# Substitutions in an antibody Fv directed at a Pseudomonadota integrase

Target integrase, possibly a single domain: MIRFGPHIRLTRRETERFKLITDLEPVGIRTLADLDAYIAQCKAHYWGVSRDTQFLHWLIDREYQKCRSAA

Starting Fv: VH: QVQLVQSGAEVKKPGSSVKVSCKASGGTFSRYLISWVRQAPGQGLEYLGYILALVDVTNYNEKFKGRVTITADKSTSTAYMELSSLRSEDTAVYYCARDGYLHRLSYYALDVWGQGTMVTVSS VL: DVVMTQSPLSLPVTLGQPASISCRSSQSLLDSDGNNSLNWFQQRPGQSPRRLIYKASNRDSGVPDRFSGSGSGTDFTLKISRVEAEDVGVYYCMQDRQMPLTFGQGTKLEIK

Folding the sequences together gives this model.
Amino acid sequence: MIRFGPHIRLTRRETERFKLITDLEPVGIRTLADLDAYIAQCKAHYWGVSRDTQFLHWLIDREYQKCRSAA
Amino acid sequence: QVQLVQSGAEVKKPGSSVKVSCKASGGTFSRYLISWVRQAPGQGLEYLGYILALVDVTNYNEKFKGRVTITADKSTSTAYMELSSLRSEDTAVYYCARDGYLHRLSYYALDVWGQGTMVTVSS
Amino acid sequence: DVVMTQSPLSLPVTLGQPASISCRSSQSLLDSDGNNSLNWFQQRPGQSPRRLIYKASNRDSGVPDRFSGSGSGTDFTLKISRVEAEDVGVYYCMQDRQMPLTFGQGTKLEIK
Repeated sequence: MIRFGPHIRLTRRETERFKLITDLEPVGIRTLADLDAYIAQCKAHYWGVSRDTQFLHWLIDREYQKCRSAA
Repeated sequence: QVQLVQSGAEVKKPGSSVKVSCKASGGTFSRYLISWVRQAPGQGLEYLGYILALVDVTNYNEKFKGRVTITADKSTSTAYMELSSLRSEDTAVYYCARDGYLHRLSYYALDVWGQGTMVTVSS
Repeated sequence: DVVMTQSPLSLPVTLGQPASISCRSSQSLLDSDGNNSLNWFQQRPGQSPRRLIYKASNRDSGVPDRFSGSGSGTDFTLKISRVEAEDVGVYYCMQDRQMPLTFGQGTKLEIK
């Protein structure tokens, strides 16, 4: 992700990957708090503790960490 | 009906690499996991890792310490497993197998298997 | 990693008699919705593995009803009520509760 002082912006590729994984497009992501709220919304939409739900949550968290990492 | 068809047997020298293919027919290839499992002669089953082609996400068994690379080509519905720095201990039958669908709660782990690919590593 | 331990490793059985294979996991395979992430596979000589049982007790399509799975948590059993000649092969348990997927050592079933 791109940082502008206290603000952020997801790249086009990051937005596409989140949408492919979740079927919920990240919209209006301007701060880390906005991104965290989007992640929480996705996990609330796909609630439960089945293996399939846990795998989806793991994918979402993996993409989030990639956005946070310089690597 | 989903079927997985693998590439043919290979004989390799130590220190080389092998790339095994797994072509899926039927179903929606990109939305399910393709996993790889091997079996040395007379021995049990050992899990290598998987790929989810939809978003190119992989997960590897750490026992292979970066020697294994799993890739996929969505346009040909084909997964690949490449094992590098081959040793005689890597002589095994290599299987691909299907896992469940990404957003569905019902899934069947390793419910469809390829026919296997014998890889022999010898001098 | 979750360690899967099978017993026995070799199982000679008389045709028509029952067979029982035990599988124990080093961690509970029970999830919060009451399902056990435990699978049973059959590998006939010269063939790929075939899944018989998923979620500890559910038979896959086309699996004869003489095969049944039971158990919960860490202790699981595969039973064959009456062994037939076609049942010869190696049986594996596998956990899919967490990565990496791990298998038991296998139980070789043979006809006496």

The target site comprised Arg17, Leu20 to Asp23, and much of the stretch from Tyr46 to Arg62, where a loop led into a helix. Numbering is sequential along each chain. All structures and binding outcomes were computed, with no affinity measurements behind them.

Each candidate was compared with the working design, the best so far. The starting Fv had no reliable pose, so its contacts were unknown.

## Heavy-chain L54A and L102F, light-chain L101M

Three leucines, in CDR-H2, CDR-H3 and CDR-L3, became alanine, phenylalanine and methionine. Predicted affinity fell, and no dependable pose emerged to explain why.

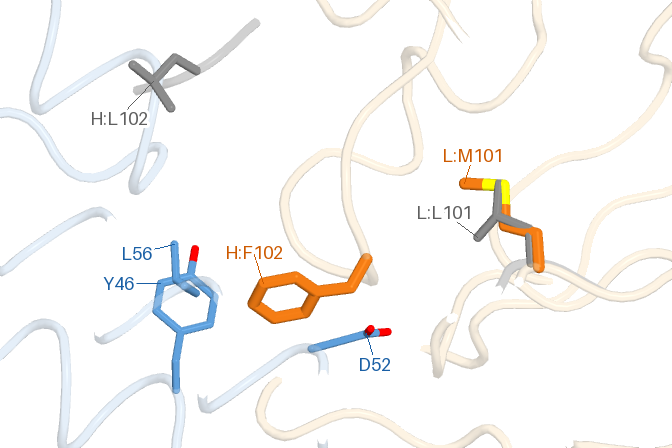
Heavy-chain L102F and light-chain L101M (old side chains gray, new orange) near target Tyr46, Asp52 and Leu56 (blue), with the old binder overlaid on the new pose. In every panel, a dashed line is a polar contact in that particular model; the discussion ignores those that don't recur across predictions.

## Heavy-chain V57I, N59D and Y107H

CDR-H2 received a larger aliphatic residue and an acid, and CDR-H3 a histidine. Predicted affinity was about the same, so the starting Fv was kept. Heavy-chain Ile57 lay against target Trp58, Leu59 and Arg62, while the other two new residues made no lasting contact.

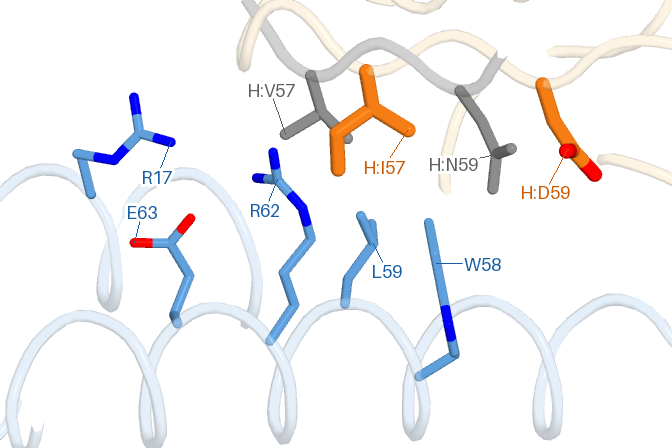
Heavy-chain V57I and N59D with target Trp58, Leu59 and Arg62.

## Heavy-chain V55W

A small CDR-H2 valine became a bulky tryptophan. By the model, this candidate was less likely to bind, and its placement remained uncertain.

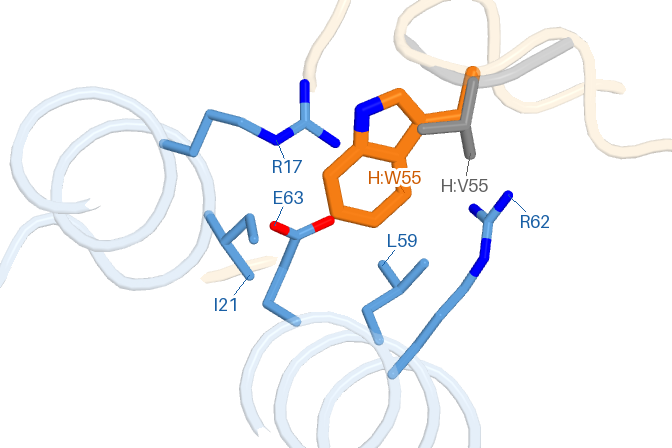
Heavy-chain V55W, overlaid, near target Arg17, Ile21 and Leu59.

## Heavy-chain Y101S and Y107E, light-chain D96S

Two CDR-H3 tyrosines became serine and glutamate, and CDR-L3 lost an acid. The modelled interaction was essentially unchanged and still lacked a reliable pose. Nothing was carried forward.

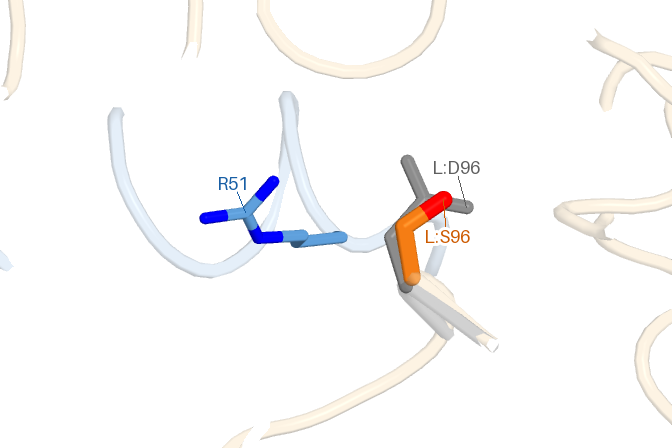
Light-chain D96S, overlaid, near target Arg51.

## Heavy-chain V55T and Y107A, light-chain S32D

These substitutions added a hydroxyl to CDR-H2, removed a ring from CDR-H3 and placed an acid in CDR-L1. Together they were predicted to impair binding, with no trustworthy contacts to suggest a cause.

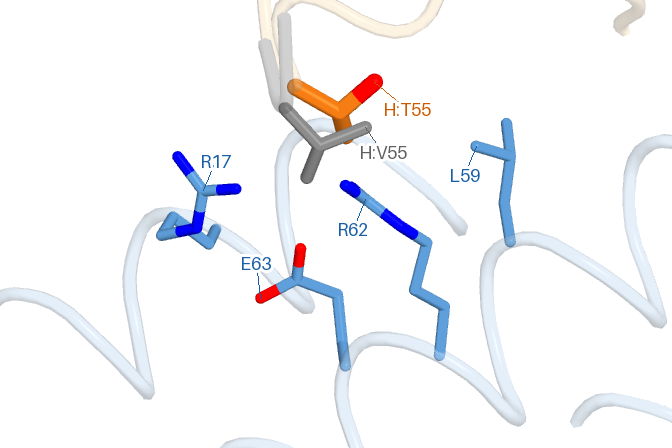
Heavy-chain V55T, overlaid, near target Arg17, Leu59 and Arg62.

## Heavy-chain D99W and H103V

Two polar CDR-H3 residues became hydrophobic. Predicted affinity was lower and the pose unresolved, leaving the starting Fv as the working design.

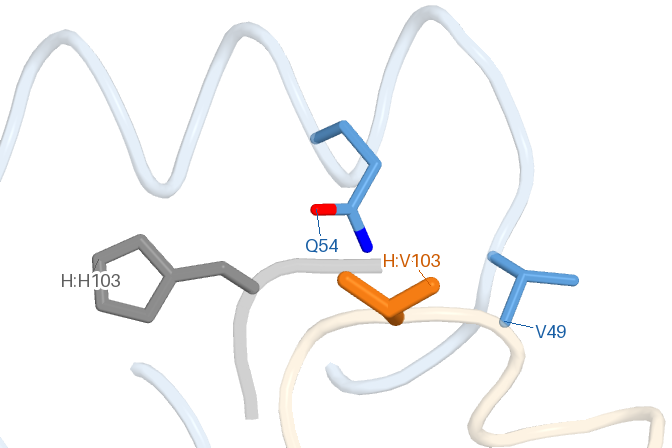
Heavy-chain H103V, overlaid, near target Val49 and Gln54.

## Heavy-chain Y50M, light-chain D33E

A CDR-H2 tyrosine became methionine, and a CDR-L1 acid grew by one methylene. Predicted affinity rose, and this became the working design. In the now defined pose, heavy-chain Met50 rested on target Phe55 and Trp58, and light-chain Glu33 met target Ser50. Flexible methionine may have suited the aromatic surface, or glutamate may have reached the loop better; neither was tested alone.

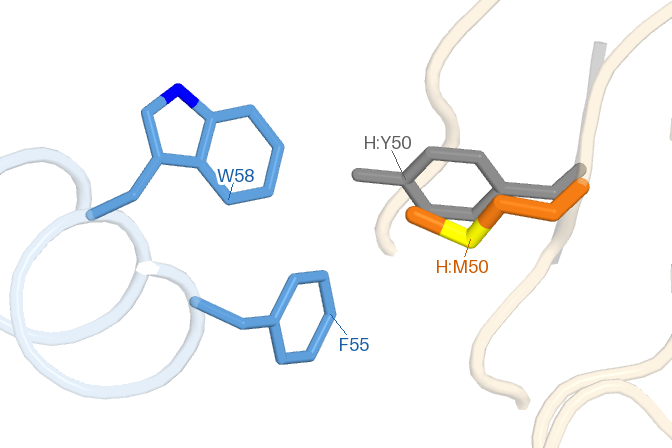
Heavy-chain Y50M with target Phe55 and Trp58.

## Heavy-chain L105P

Proline replaced a CDR-H3 leucine that contacted target Arg51, Asp52 and Phe55 and hydrogen-bonded to Asp52 through its backbone. The modelled interaction got weaker. Proline only grazed Asp52, and contacts elsewhere with target Val49, Ser50 and Phe55 disappeared, although heavy-chain Arg31 and His103 engaged target Asp23. Losing leucine's bulk and backbone NH probably outweighed those gains in this background.

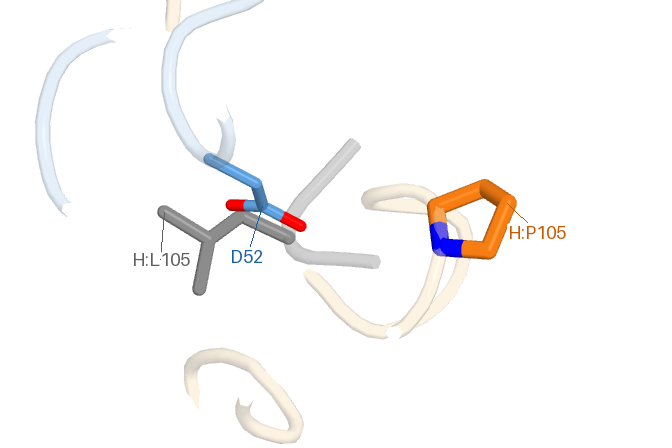
Heavy-chain L105P, overlaid, near target Asp52.

## Heavy-chain V57Y and H103I

Heavy-chain Val57 had touched target Trp58, Leu59 and Arg62. Heavy-chain His103 had hydrogen-bonded to the backbone of target Ile21 and leaned on Tyr46 and Leu56. With tyrosine and isoleucine in their places, predicted affinity fell sharply. The pose became unreliable, perhaps through crowding by tyrosine or loss of the imidazole's hydrogen bond.

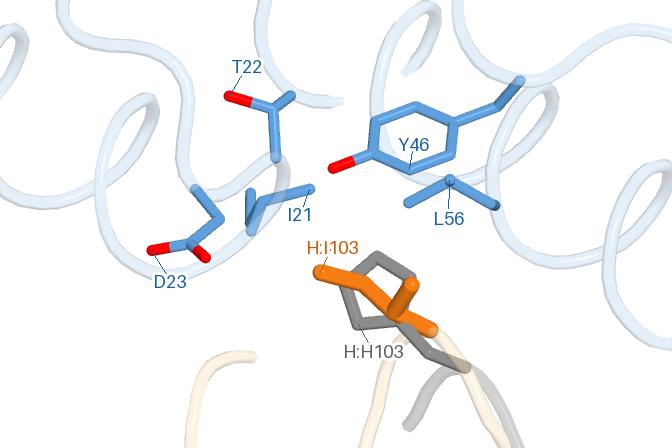
Heavy-chain H103I with target Ile21, Tyr46 and Leu56.

## Heavy-chain L54I and S106Y

This candidate replaced a CDR-H2 leucine touching target Leu20 and a CDR-H3 serine whose backbone bonded to target Asp52. It was predicted to impair binding. Isoleucine kept the Leu20 contact, but tyrosine found no stable partner, and nearby CDR-H3 residues lost packing against target Tyr46, Arg51 and Phe55. The large ring may have displaced the loop.

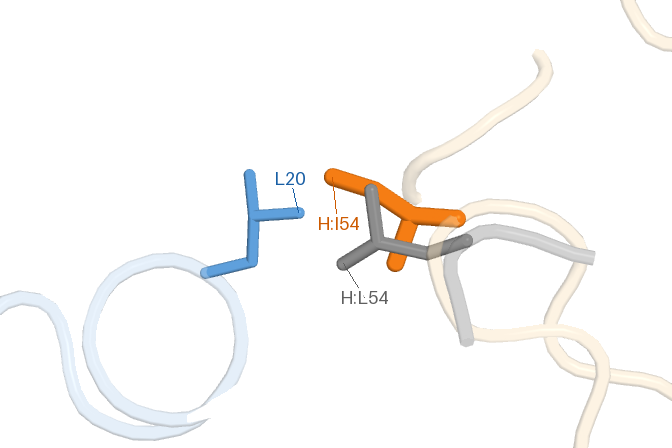
Heavy-chain L54I with target Leu20.

## Heavy-chain M50Y, L102I and L105P

All three outgoing residues had contacted target Phe55; heavy-chain Met50 also reached target Trp58, and heavy-chain Leu105 target Arg51 and Asp52. The modelled interaction got stronger, and this candidate became the working design.

Heavy-chain Tyr50 and Ile102 both met target Phe55, while the proline lay against target Ser50. Heavy-chain Arg31 formed a salt bridge and His103 a hydrogen bond with target Asp23, and the heavy-chain Tyr101 backbone bonded to target Asp52. Contacts with target Arg17, Tyr46 and Arg62 were lost. Because proline alone had been unfavorable, its effect probably depended on the accompanying substitutions. The reversion also showed that methionine was dispensable here.

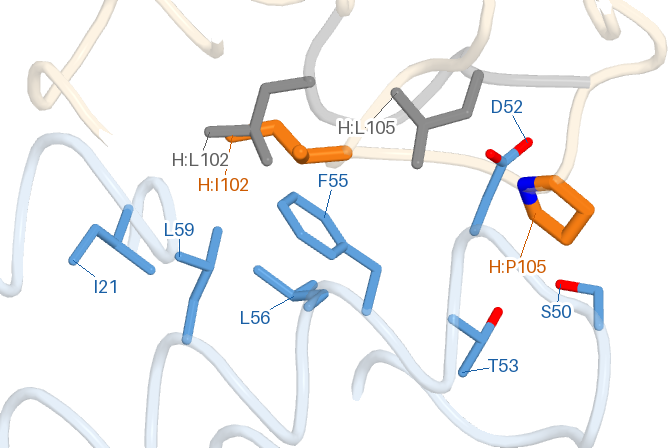
Heavy-chain L102I and L105P with target Ser50, Asp52 and Phe55.

## Heavy-chain R31K, light-chain D96S

Both original residues formed salt bridges, the CDR-H1 arginine with target Asp23 and the CDR-L3 aspartate with target Arg51. By the model, the candidate was far less likely to bind. It could not be placed reliably. Serine removed a charge, and lysine may not have matched arginine's geometry, but their effects were not separated.

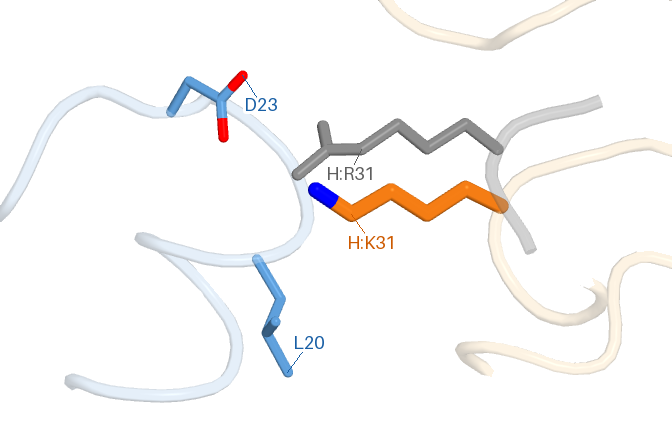
Heavy-chain R31K with target Leu20 and Asp23.

## Heavy-chain R104L and S106G, light-chain S37W

Heavy-chain Arg104 had brushed target Asp52, which heavy-chain Ser106 held through backbone and side-chain hydrogen bonds. Light-chain Ser37, in CDR-L1, had no regular partner. Predicted affinity was lower after the substitutions. Tryptophan reached target Ser50 and Arg51, but leucine made no stable contact, glycine scarcely met Asp52, and heavy-chain His103 lost its bond to target Asp23. The added packing apparently did not repay the missing hydrogen bonds.

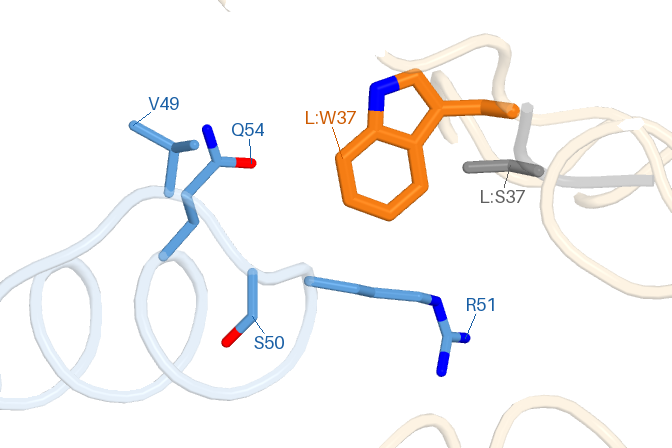
Light-chain S37W with target Ser50 and Arg51.

## Heavy-chain Y101N and R104L

In CDR-H3, the outgoing tyrosine had bonded to target Asp52 through its backbone, while the arginine only skirted it. Predicted affinity fell steeply. Both replacements made marginal contact with Asp52, and heavy-chain Asp99 lost its backbone bond to target Arg51. The original side chains may have supported the loop's shape.

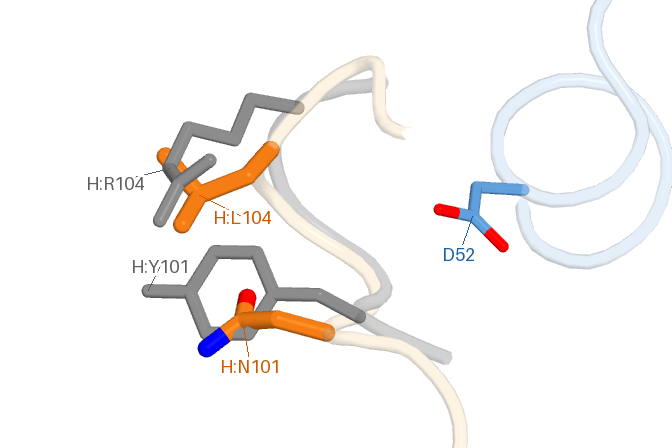
Heavy-chain Y101N and R104L with target Asp52.

## Heavy-chain H103N and S106N

Asparagines replaced the CDR-H3 histidine bonded to target Ile21 and Asp23 and the serine bonded to target Asp52. The modelled interaction got much weaker, and no dependable pose remained. Asparagine can also form hydrogen bonds, so size and geometry probably mattered at one or both positions.

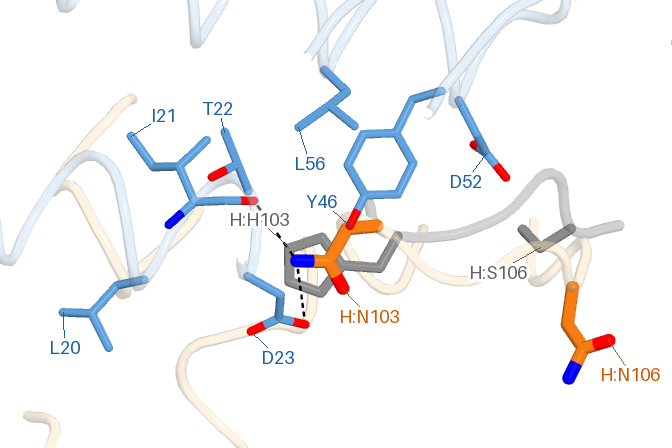
Heavy-chain H103N and S106N with target Ile21, Asp23 and Asp52.

## Light-chain P100L

Leucine replaced a CDR-L3 proline that had no persistent target contact. The substitution was predicted to improve binding and was kept. Leucine made no lasting contact either, but the backbones of light-chain Gln98 and Met99 now bonded to target Arg51, with Met99 also packing against it. That arginine lost its salt bridge to light-chain Asp96 and its bond to the heavy-chain Asp99 backbone. Removing proline's constraint probably let CDR-L3 rearrange around it.

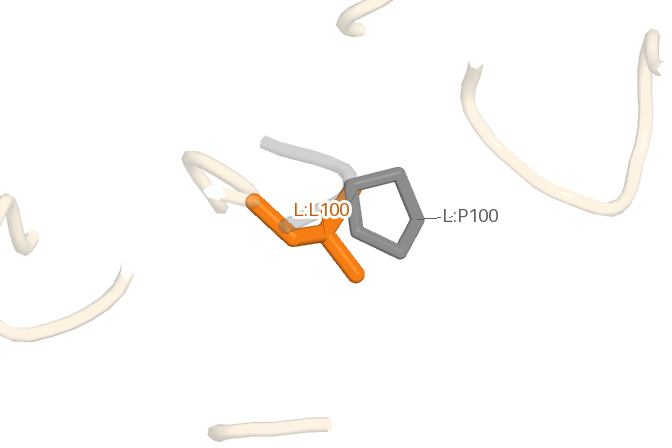
Light-chain P100L, with no target residue near enough to draw.

## The final design

The last candidate was the best overall, carrying heavy-chain L102I and L105P and light-chain D33E and P100L. Its predicted affinity was far higher than that of the starting Fv, although the interface was modelled with only moderate confidence.

Final Fv: VH: QVQLVQSGAEVKKPGSSVKVSCKASGGTFSRYLISWVRQAPGQGLEYLGYILALVDVTNYNEKFKGRVTITADKSTSTAYMELSSLRSEDTAVYYCARDGYIHRPSYYALDVWGQGTMVTVSS VL: DVVMTQSPLSLPVTLGQPASISCRSSQSLLDSEGNNSLNWFQQRPGQSPRRLIYKASNRDSGVPDRFSGSGSGTDFTLKISRVEAEDVGVYYCMQDRQMLLTFGQGTKLEIK

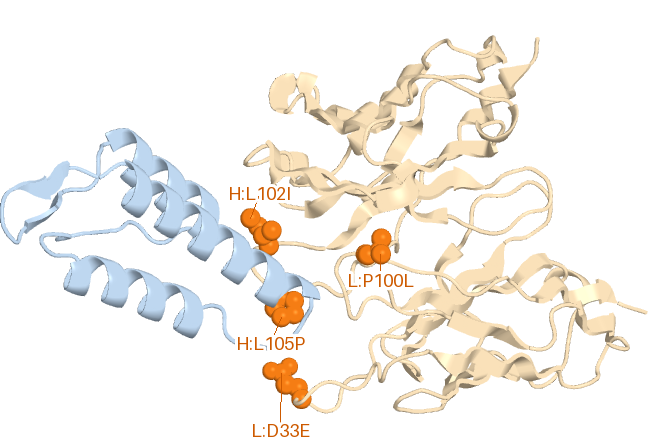
The final complex, with the target pale blue, the binder pale orange and side chains differing from the start as orange spheres.

## What the predictions favored

The predictions favored hydrophobic cover for target Phe55, supplied by heavy-chain Leu33, Tyr50, Leu52 and Ile102 and light-chain Met99. Beside these, aliphatic heavy-chain Leu54 and Val55 met target Leu20 and Ile21, and heavy-chain Val57 met target Trp58 and Leu59. Light-chain Asp31 and Glu33 bordered target Val49.

They also favored specific partners for three target charges. Asp23 took an arginine at heavy-chain 31 and a histidine at heavy-chain 103. Asp52 took a small hydroxyl residue, heavy-chain Ser106. Arg51 took an acid, heavy-chain Asp99, along with the CDR-L3 backbone once light-chain 100 was leucine.

The changes to avoid, by the model, were tryptophan at heavy-chain 55 and proline at heavy-chain 105 without its accompanying substitutions. Every candidate that replaced heavy-chain Arg31, Asp99, His103 or Ser106 also had lower predicted affinity. None of these was changed alone, but the pattern favored preserving those polar contacts over adding bulk.